Target, a DUF2703 domain-containing protein from Chloroflexota: MEVTMVLTELGKKYHDDIRKLLRESLAEAGLPDQPVEETMIRNDEEALPTKCLGSPTIRIDGFDVEYMEREPDERSAGVRYFNTMAGWKPIPEKGMLVRALQRAKERDQGK

Starting binder, a nanobody: DVQLQASGGGSVQAGGSLRLSCVASQNLNNFANMGWYRQVPGSQRERVALIQPGDTYYAGSVEGRFTISRDNAKNSIYLQMNNLKPEDSAVYYCRAHNYDSYWGQGTQVTVSS

Folding the sequences together gives this model.
Amino acid sequence: MEVTMVLTELGKKYHDDIRKLLRESLAEAGLPDQPVEETMIRNDEEALPTKCLGSPTIRIDGFDVEYMEREPDERSAGVRYFNTMAGWKPIPEKGMLVRALQRAKERDQGK
Amino acid sequence: DVQLQASGGGSVQAGGSLRLSCVASQNLNNFANMGWYRQVPGSQRERVALIQPGDTYYAGSVEGRFTISRDNAKNSIYLQMNNLKPEDSAVYYCRAHNYDSYWGQGTQVTVSS
Repeated sequence: MEVTMVLTELGKKYHDDIRKLLRESLAEAGLPDQPVEETMIRNDEEALPTKCLGSPTIRIDGFDVEYMEREPDERSAGVRYFNTMAGWKPIPEKGMLVRALQRAKERDQGK
Repeated sequence: DVQLQASGGGSVQAGGSLRLSCVASQNLNNFANMGWYRQVPGSQRERVALIQPGDTYYAGSVEGRFTISRDNAKNSIYLQMNNLKPEDSAVYYCRAHNYDSYWGQGTQVTVSS
């Protein structure tokens, strides 16, 4: 399993909360020691090669945790908002991350 | 099925001001991302300003001169453009998006020397 995260300078004020949430989600999914490859970008030119959708862009085995196979082509070095139970937030819900991690575990175990 | 109506363009002299308006047919709370883009013939469409629930962004060429705002009660976003320059001349488009994108029809801004 590969877990990657792209963060942006414009989203800096949310980074600590996002990192904490991802570690908690990994622990809840039974993956407390799973490495996370973090990349920090500054501008839209860097968003293209990193395939950044805004901060945070979290992928598990190359699939974005929100869009999965339906990932849009547009790239951004800005803040990414998620539609949560509490409205639009710049941090995803833990449940979204845990479900994405569990689906990736099931794919590995079904082999 | 989301309609955006852009207005407020026109001709002004350099140093002048204009205020663009964009009225949405639906509640603006349905969108996290709203913005203004501009395009000159032969160029790609450029993001000028973006407003989100807790964040705003501007292109470097307009920072300090342009201000994006929203009024949820009027289902509207605005672009206040001050100290206009000839290079600001373009068709300005409003956009509302999350997964899908919705665009206004555009409004022409022309700034004379």

The target's site combines helical residues Lys13 and Tyr14 with loop residues Leu10, Tyr67, Arg70, Pro72, Glu74, Gly78, Val79, Tyr81 and Trp88. Every structure and every verdict on binding here is predicted, not measured. Nanobody numbering is sequential, and each round mutates the parent sequence, the best design so far.

## Round 1: Arg95

Problem: The binder's Arg95, in CDR3, forms a salt bridge with target Glu74. What does lysine in its place do?

Solution: The variant is predicted to bind worse. Lysine keeps the bridge, and binder Asn98 gains a backbone hydrogen bond to target Tyr67, so the contacts do not explain the decline. Arginine's broader charged group may suit Glu74 better.

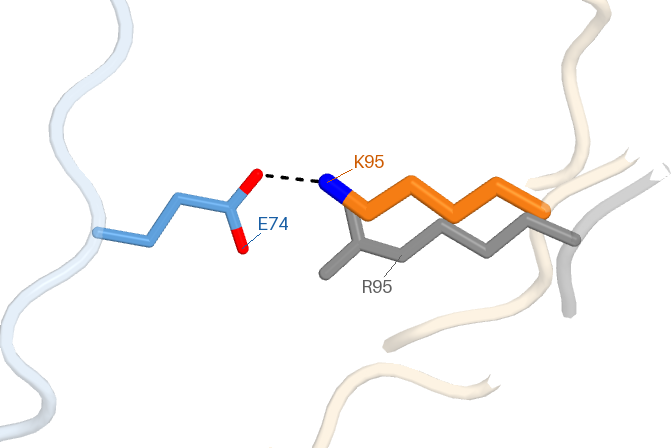
Lysine in place of Arg95 near Glu74, with the old side chain gray, the new one orange and target residues blue. In every panel, a dashed line is a polar contact in that particular model; only those that persist from model to model count as bonds in the text.

## Round 2: Gln52

Problem: In CDR2, Gln52 hydrogen-bonds to the backbone of target Val79 and rests against Tyr81. How does glutamate in place of Gln52 fare?

Solution: By the model, it is far less likely to bind, and no reliable pose emerges. Glutamate has a similar shape, but probably brings an unpaired charge where a neutral amide fits.

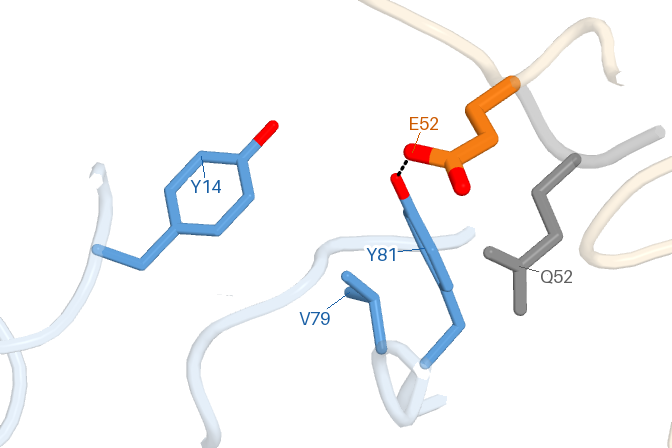
Glutamate in place of Gln52, with target Tyr14, Val79 and Tyr81.

## Round 3: Pro53

Problem: The binder's Pro53, also in CDR2, lies against target Tyr81. What follows from arginine in its place?

Solution: Predicted binding is much weaker, and the model cannot place the nanobody with confidence. Proline's compact ring may both brace the loop and fit the aromatic surface, which a long, flexible chain would do poorly.

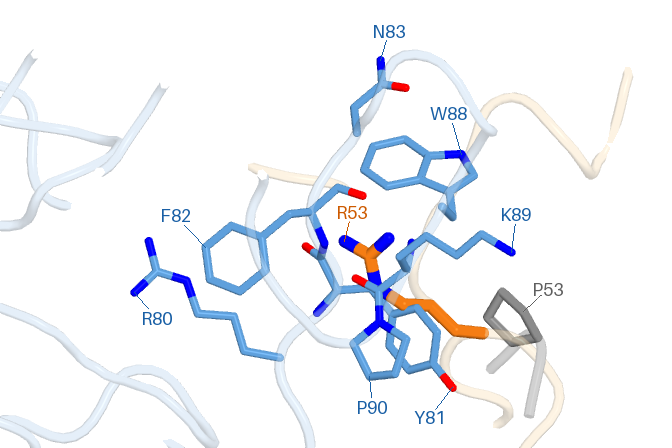
Arginine in place of Pro53, overlaid on the parent's pose near target Tyr81, Trp88 and their neighbors.

## Round 4: Gln52

Problem: What about arginine in place of Gln52, the binder's contact with target Val79 and Tyr81?

Solution: This variant is predicted to bind far worse, with an uncertain pose. Both charges fare badly, suggesting that the position needs a neutral hydrogen-bonding group.

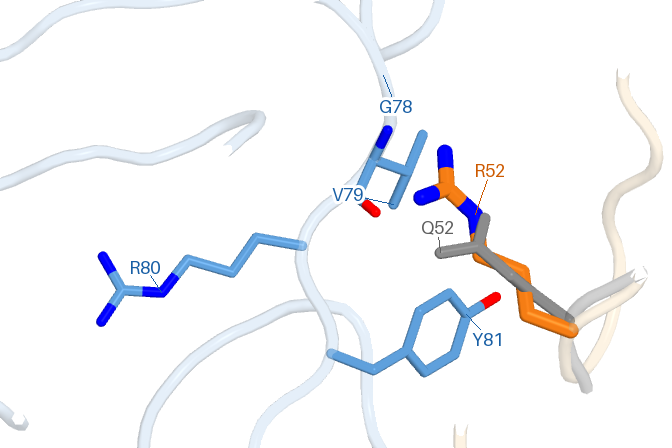
Arginine in place of Gln52, overlaid on the parent's pose beside target Gly78 through Tyr81.

## Round 5: Ala32

Problem: Ala32, in CDR1, nestles against target Tyr81 and Trp88. What is the effect of phenylalanine in its place?

Solution: The model rates binding as much less likely and finds no convincing arrangement. Aromatic rings can stack, but this space probably fits little more than a methyl group.

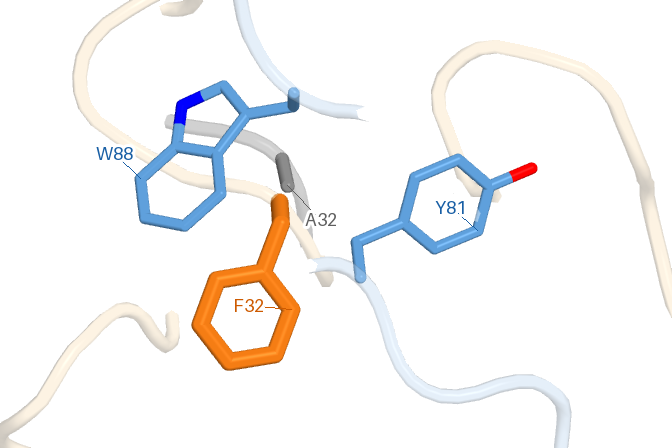
Phenylalanine in place of Ala32, with target Tyr81 and Trp88.

## Round 6: Pro53

Problem: How does methionine in place of Pro53, which touches target Tyr81, affect the design?

Solution: It is predicted to bind much more weakly, without a dependable pose. Methionine is uncharged, so the trouble it shares with arginine is probably length or the loss of proline's rigidity.

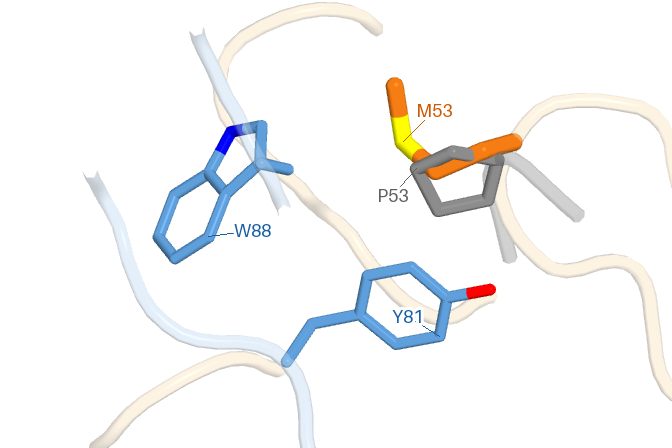
Methionine in place of Pro53, with target Tyr81 and Trp88.

## Round 7: Tyr57

Problem: Tyr57, in CDR2, leans on target Leu10 and hydrogen-bonds to the Val79 backbone. What happens with glutamine in its place?

Solution: The variant is predicted to bind better and becomes the parent sequence. Gln57 still touches Leu10 but lacks the hydrogen bond, while binder Tyr99 gains contact with target Pro72. A slimmer neutral side chain may let the nanobody settle more favorably.

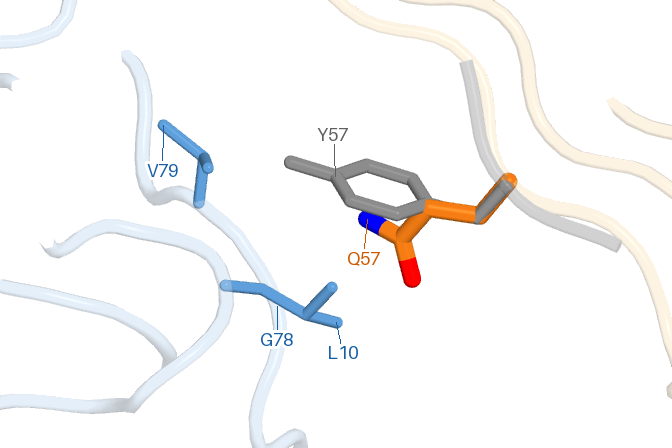
Glutamine in place of Tyr57, with target Leu10, Gly78 and Val79.

## Round 8: Tyr99

Problem: In CDR3, Tyr99 lies against target Tyr67, Arg70 and Pro72 and hydrogen-bonds to the Arg70 backbone. How does aspartate in its place perform?

Solution: Binding is far less likely by the model, and the pose is unresolved. Although its charge complements Arg70, aspartate is probably too short to cover this patch.

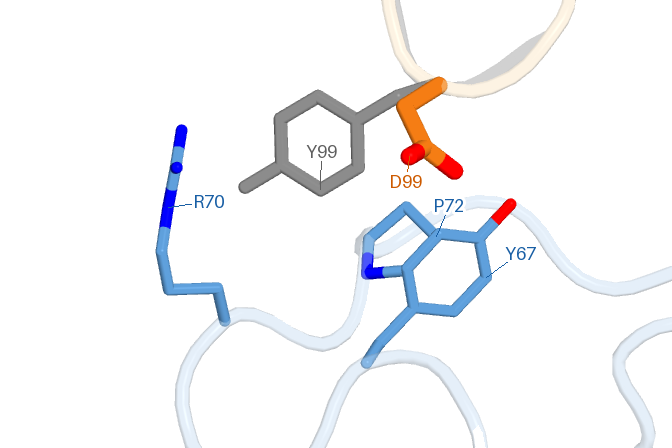
Aspartate in place of Tyr99, overlaid on the parent's pose by target Tyr67, Arg70 and Pro72.

## Round 9: Gln52

Problem: In the parent carrying Gln57, Gln52 still contacts target Tyr81 and the Val79 backbone. What does glutamate in place of Gln52 do here?

Solution: Again it is predicted to bind far worse, with no trustworthy pose. The apparent need for a neutral amide holds in both backgrounds.

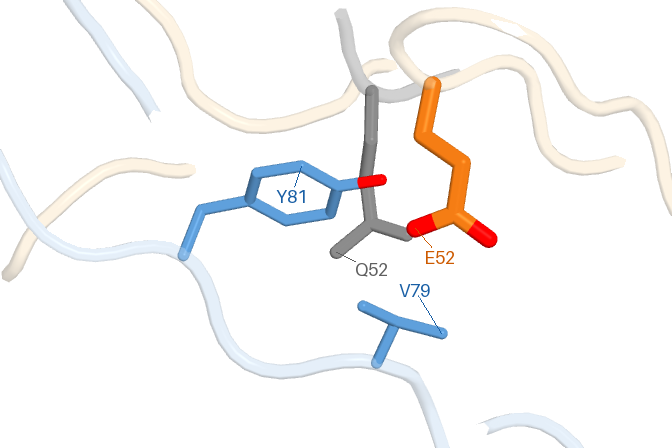
Glutamate in place of Gln52, with target Val79 and Tyr81.

## Round 10: Ser101

Problem: Ser101, in CDR3, only grazes target Glu74. What comes of threonine in its place?

Solution: The model predicts much weaker binding and settles on no clear pose. So faint a contact cannot explain this, though a branched side chain might disturb the loop's shape.

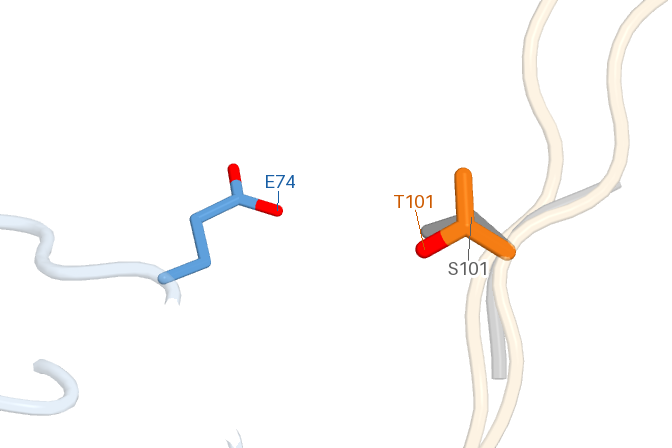
Threonine in place of Ser101, overlaid on the parent's pose near target Glu74.

## Round 11: Pro53

Problem: In the current parent, Pro53 touches both target Tyr81 and Trp88. How does methionine in its place fare now?

Solution: It is predicted to bind worse, though by less than in round 6. Methionine touches both rings, but binder Tyr99 loses its hydrogen bond to the target's Arg70 backbone and its contact with Pro72. Replacing proline may shift how the whole nanobody sits.

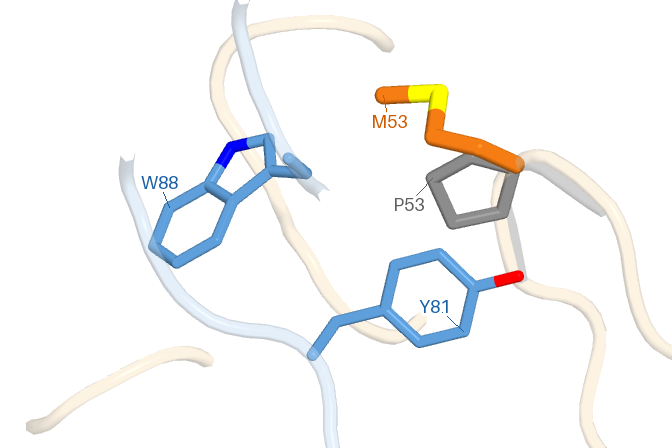
Methionine in place of Pro53, beside target Tyr81 and Trp88.

## Round 12: Ser101

Problem: What results from aspartate in place of Ser101, which just brushes target Glu74?

Solution: This design is much less likely to bind, by the model, and its placement is uncertain. Repulsion from Glu74 could contribute, but neutral threonine also fares badly, so the loop may simply need serine's small size.

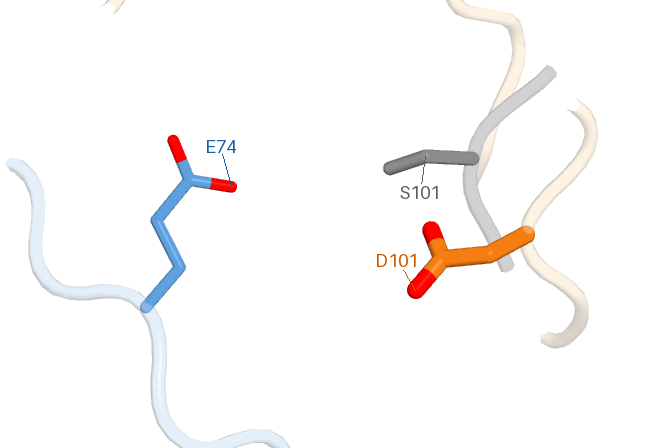
Aspartate in place of Ser101, with target Glu74.

## Round 13: Gln57

Problem: The binder's Gln57 rests on target Leu10. What does arginine in its place bring?

Solution: Far worse binding is predicted, and no credible pose appears. Tyrosine and glutamine both allow one, so a long, charged side chain seems ill suited beside this nonpolar leucine.

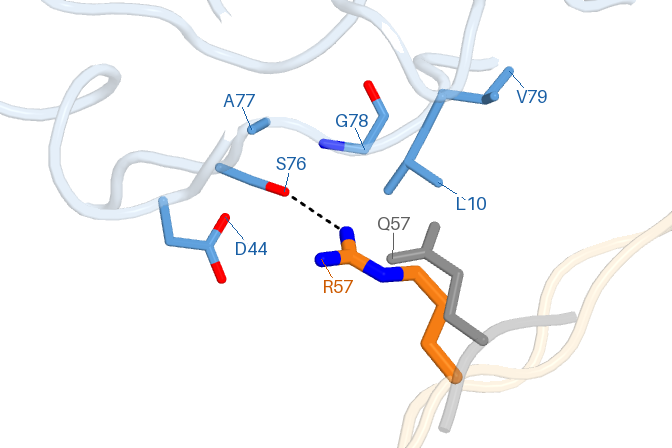
Arginine in place of Gln57, with target Leu10, Asp44 and Ser76 through Val79.

## Round 14: Asp55

Problem: Asp55, in CDR2, forms a salt bridge with target Lys13, hydrogen-bonds to Tyr14 and Tyr81, and presses against Val79 and Tyr81. How does glutamate in its place compare?

Solution: The variant is predicted to bind more tightly, and the mutation joins Gln57 in the parent sequence. Glu55 keeps all those interactions and also lies against Tyr14. Its extra methylene probably improves packing while keeping the acid within reach of its partners.

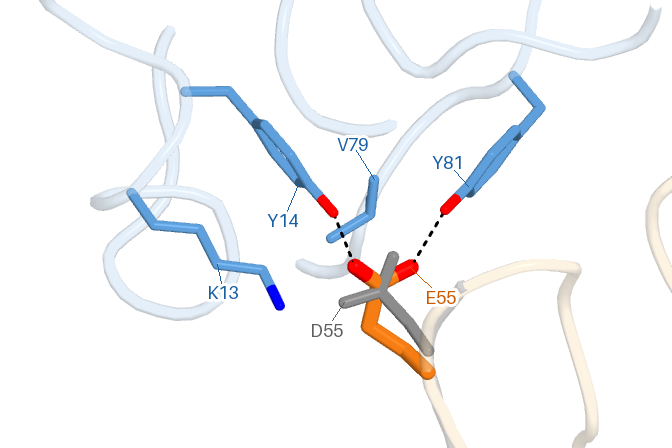
Glutamate in place of Asp55, with target Lys13, Tyr14, Val79 and Tyr81.

## Round 15: Phe31

Problem: Phe31, in CDR1, makes only glancing contact with target Trp88. What happens with alanine in its place?

Solution: By the model, binding becomes far less likely, with no well-defined pose. The lost contact seems too small to explain this. The ring may instead support CDR1, where Asn29 and Ala32 meet Trp88.

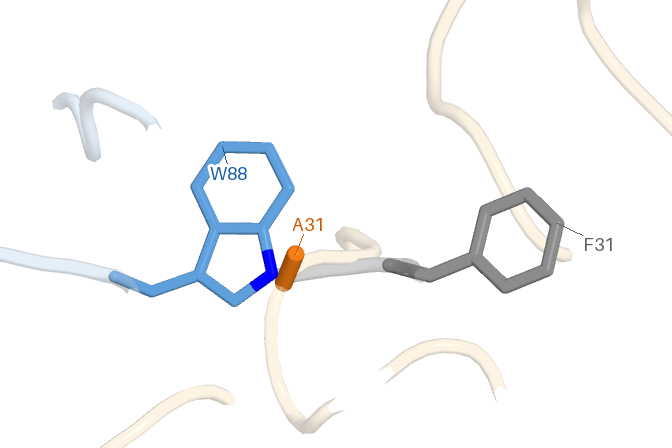
Alanine in place of Phe31, overlaid on the parent's pose near target Trp88.

## Round 16: Tyr99

Problem: Tyr99 covers target Tyr67, Arg70 and Pro72 and hydrogen-bonds to the Arg70 backbone. What is the outcome of arginine in its place?

Solution: It is predicted to bind better, so the mutation is kept. Arg99 preserves the packing and hydrogen bond, despite sitting near the like charge of Arg70. Taken with aspartate's result, this suggests that reach matters more than charge pairing here, though the contacts do not show why arginine beats tyrosine.

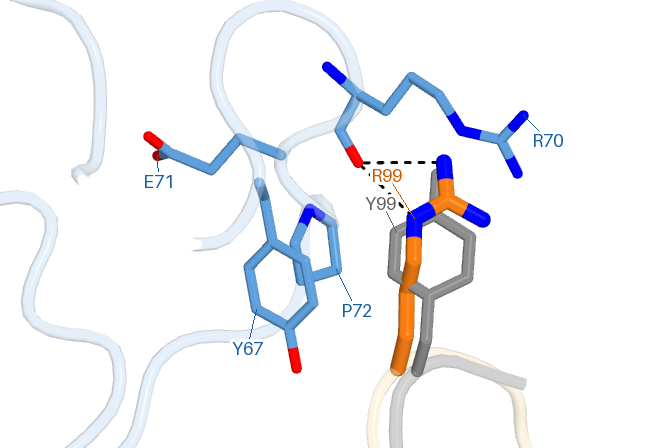
Arginine in place of Tyr99, with target Tyr67, Arg70, Glu71 and Pro72.

## What this target wants

The best design carries Glu55, Gln57 and Arg99. It has a confidently modelled interface and is predicted to bind far better than the starting nanobody.

Its sequence: DVQLQASGGGSVQAGGSLRLSCVASQNLNNFANMGWYRQVPGSQRERVALIQPGETQYAGSVEGRFTISRDNAKNSIYLQMNNLKPEDSAVYYCRAHNRDSYWGQGTQVTVSS

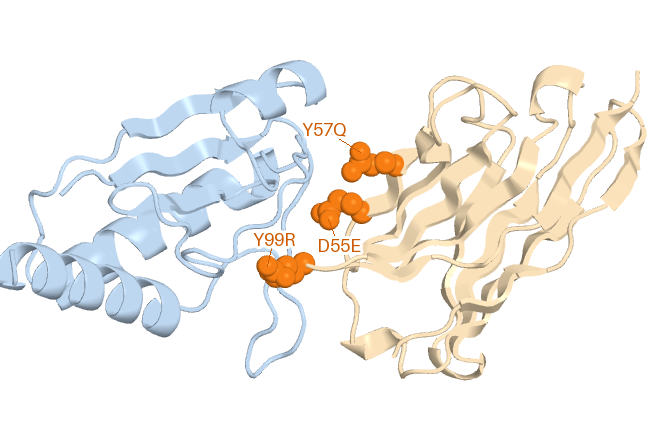
The final complex, with the target pale blue, the binder pale orange and the mutated side chains as orange spheres.

Around target Tyr81 and Trp88, the predictions favor a close fit: small alanine at binder position 32, neutral glutamine at 52 and rigid proline at 53. The binder's Asn29 and Gly54 add backbone hydrogen bonds to these aromatic residues, and Asn98 rests on Trp88, though none of the three is varied.

On either side, the predictions favor glutamate at 55 for target Lys13 and Tyr14, arginine at 95 for Glu74, and a long side chain at 99, with arginine the best tried, across Tyr67, Arg70 and Pro72. Glutamine is preferred at 57, although it is not among the final design's main contacts.

The predictions argue against bulk at 32, charge at 52, long flexible chains at 53, arginine at 57 and aspartate at 99. They also favor keeping Phe31 and Ser101, which hardly touch the target but may hold the binding loops in shape.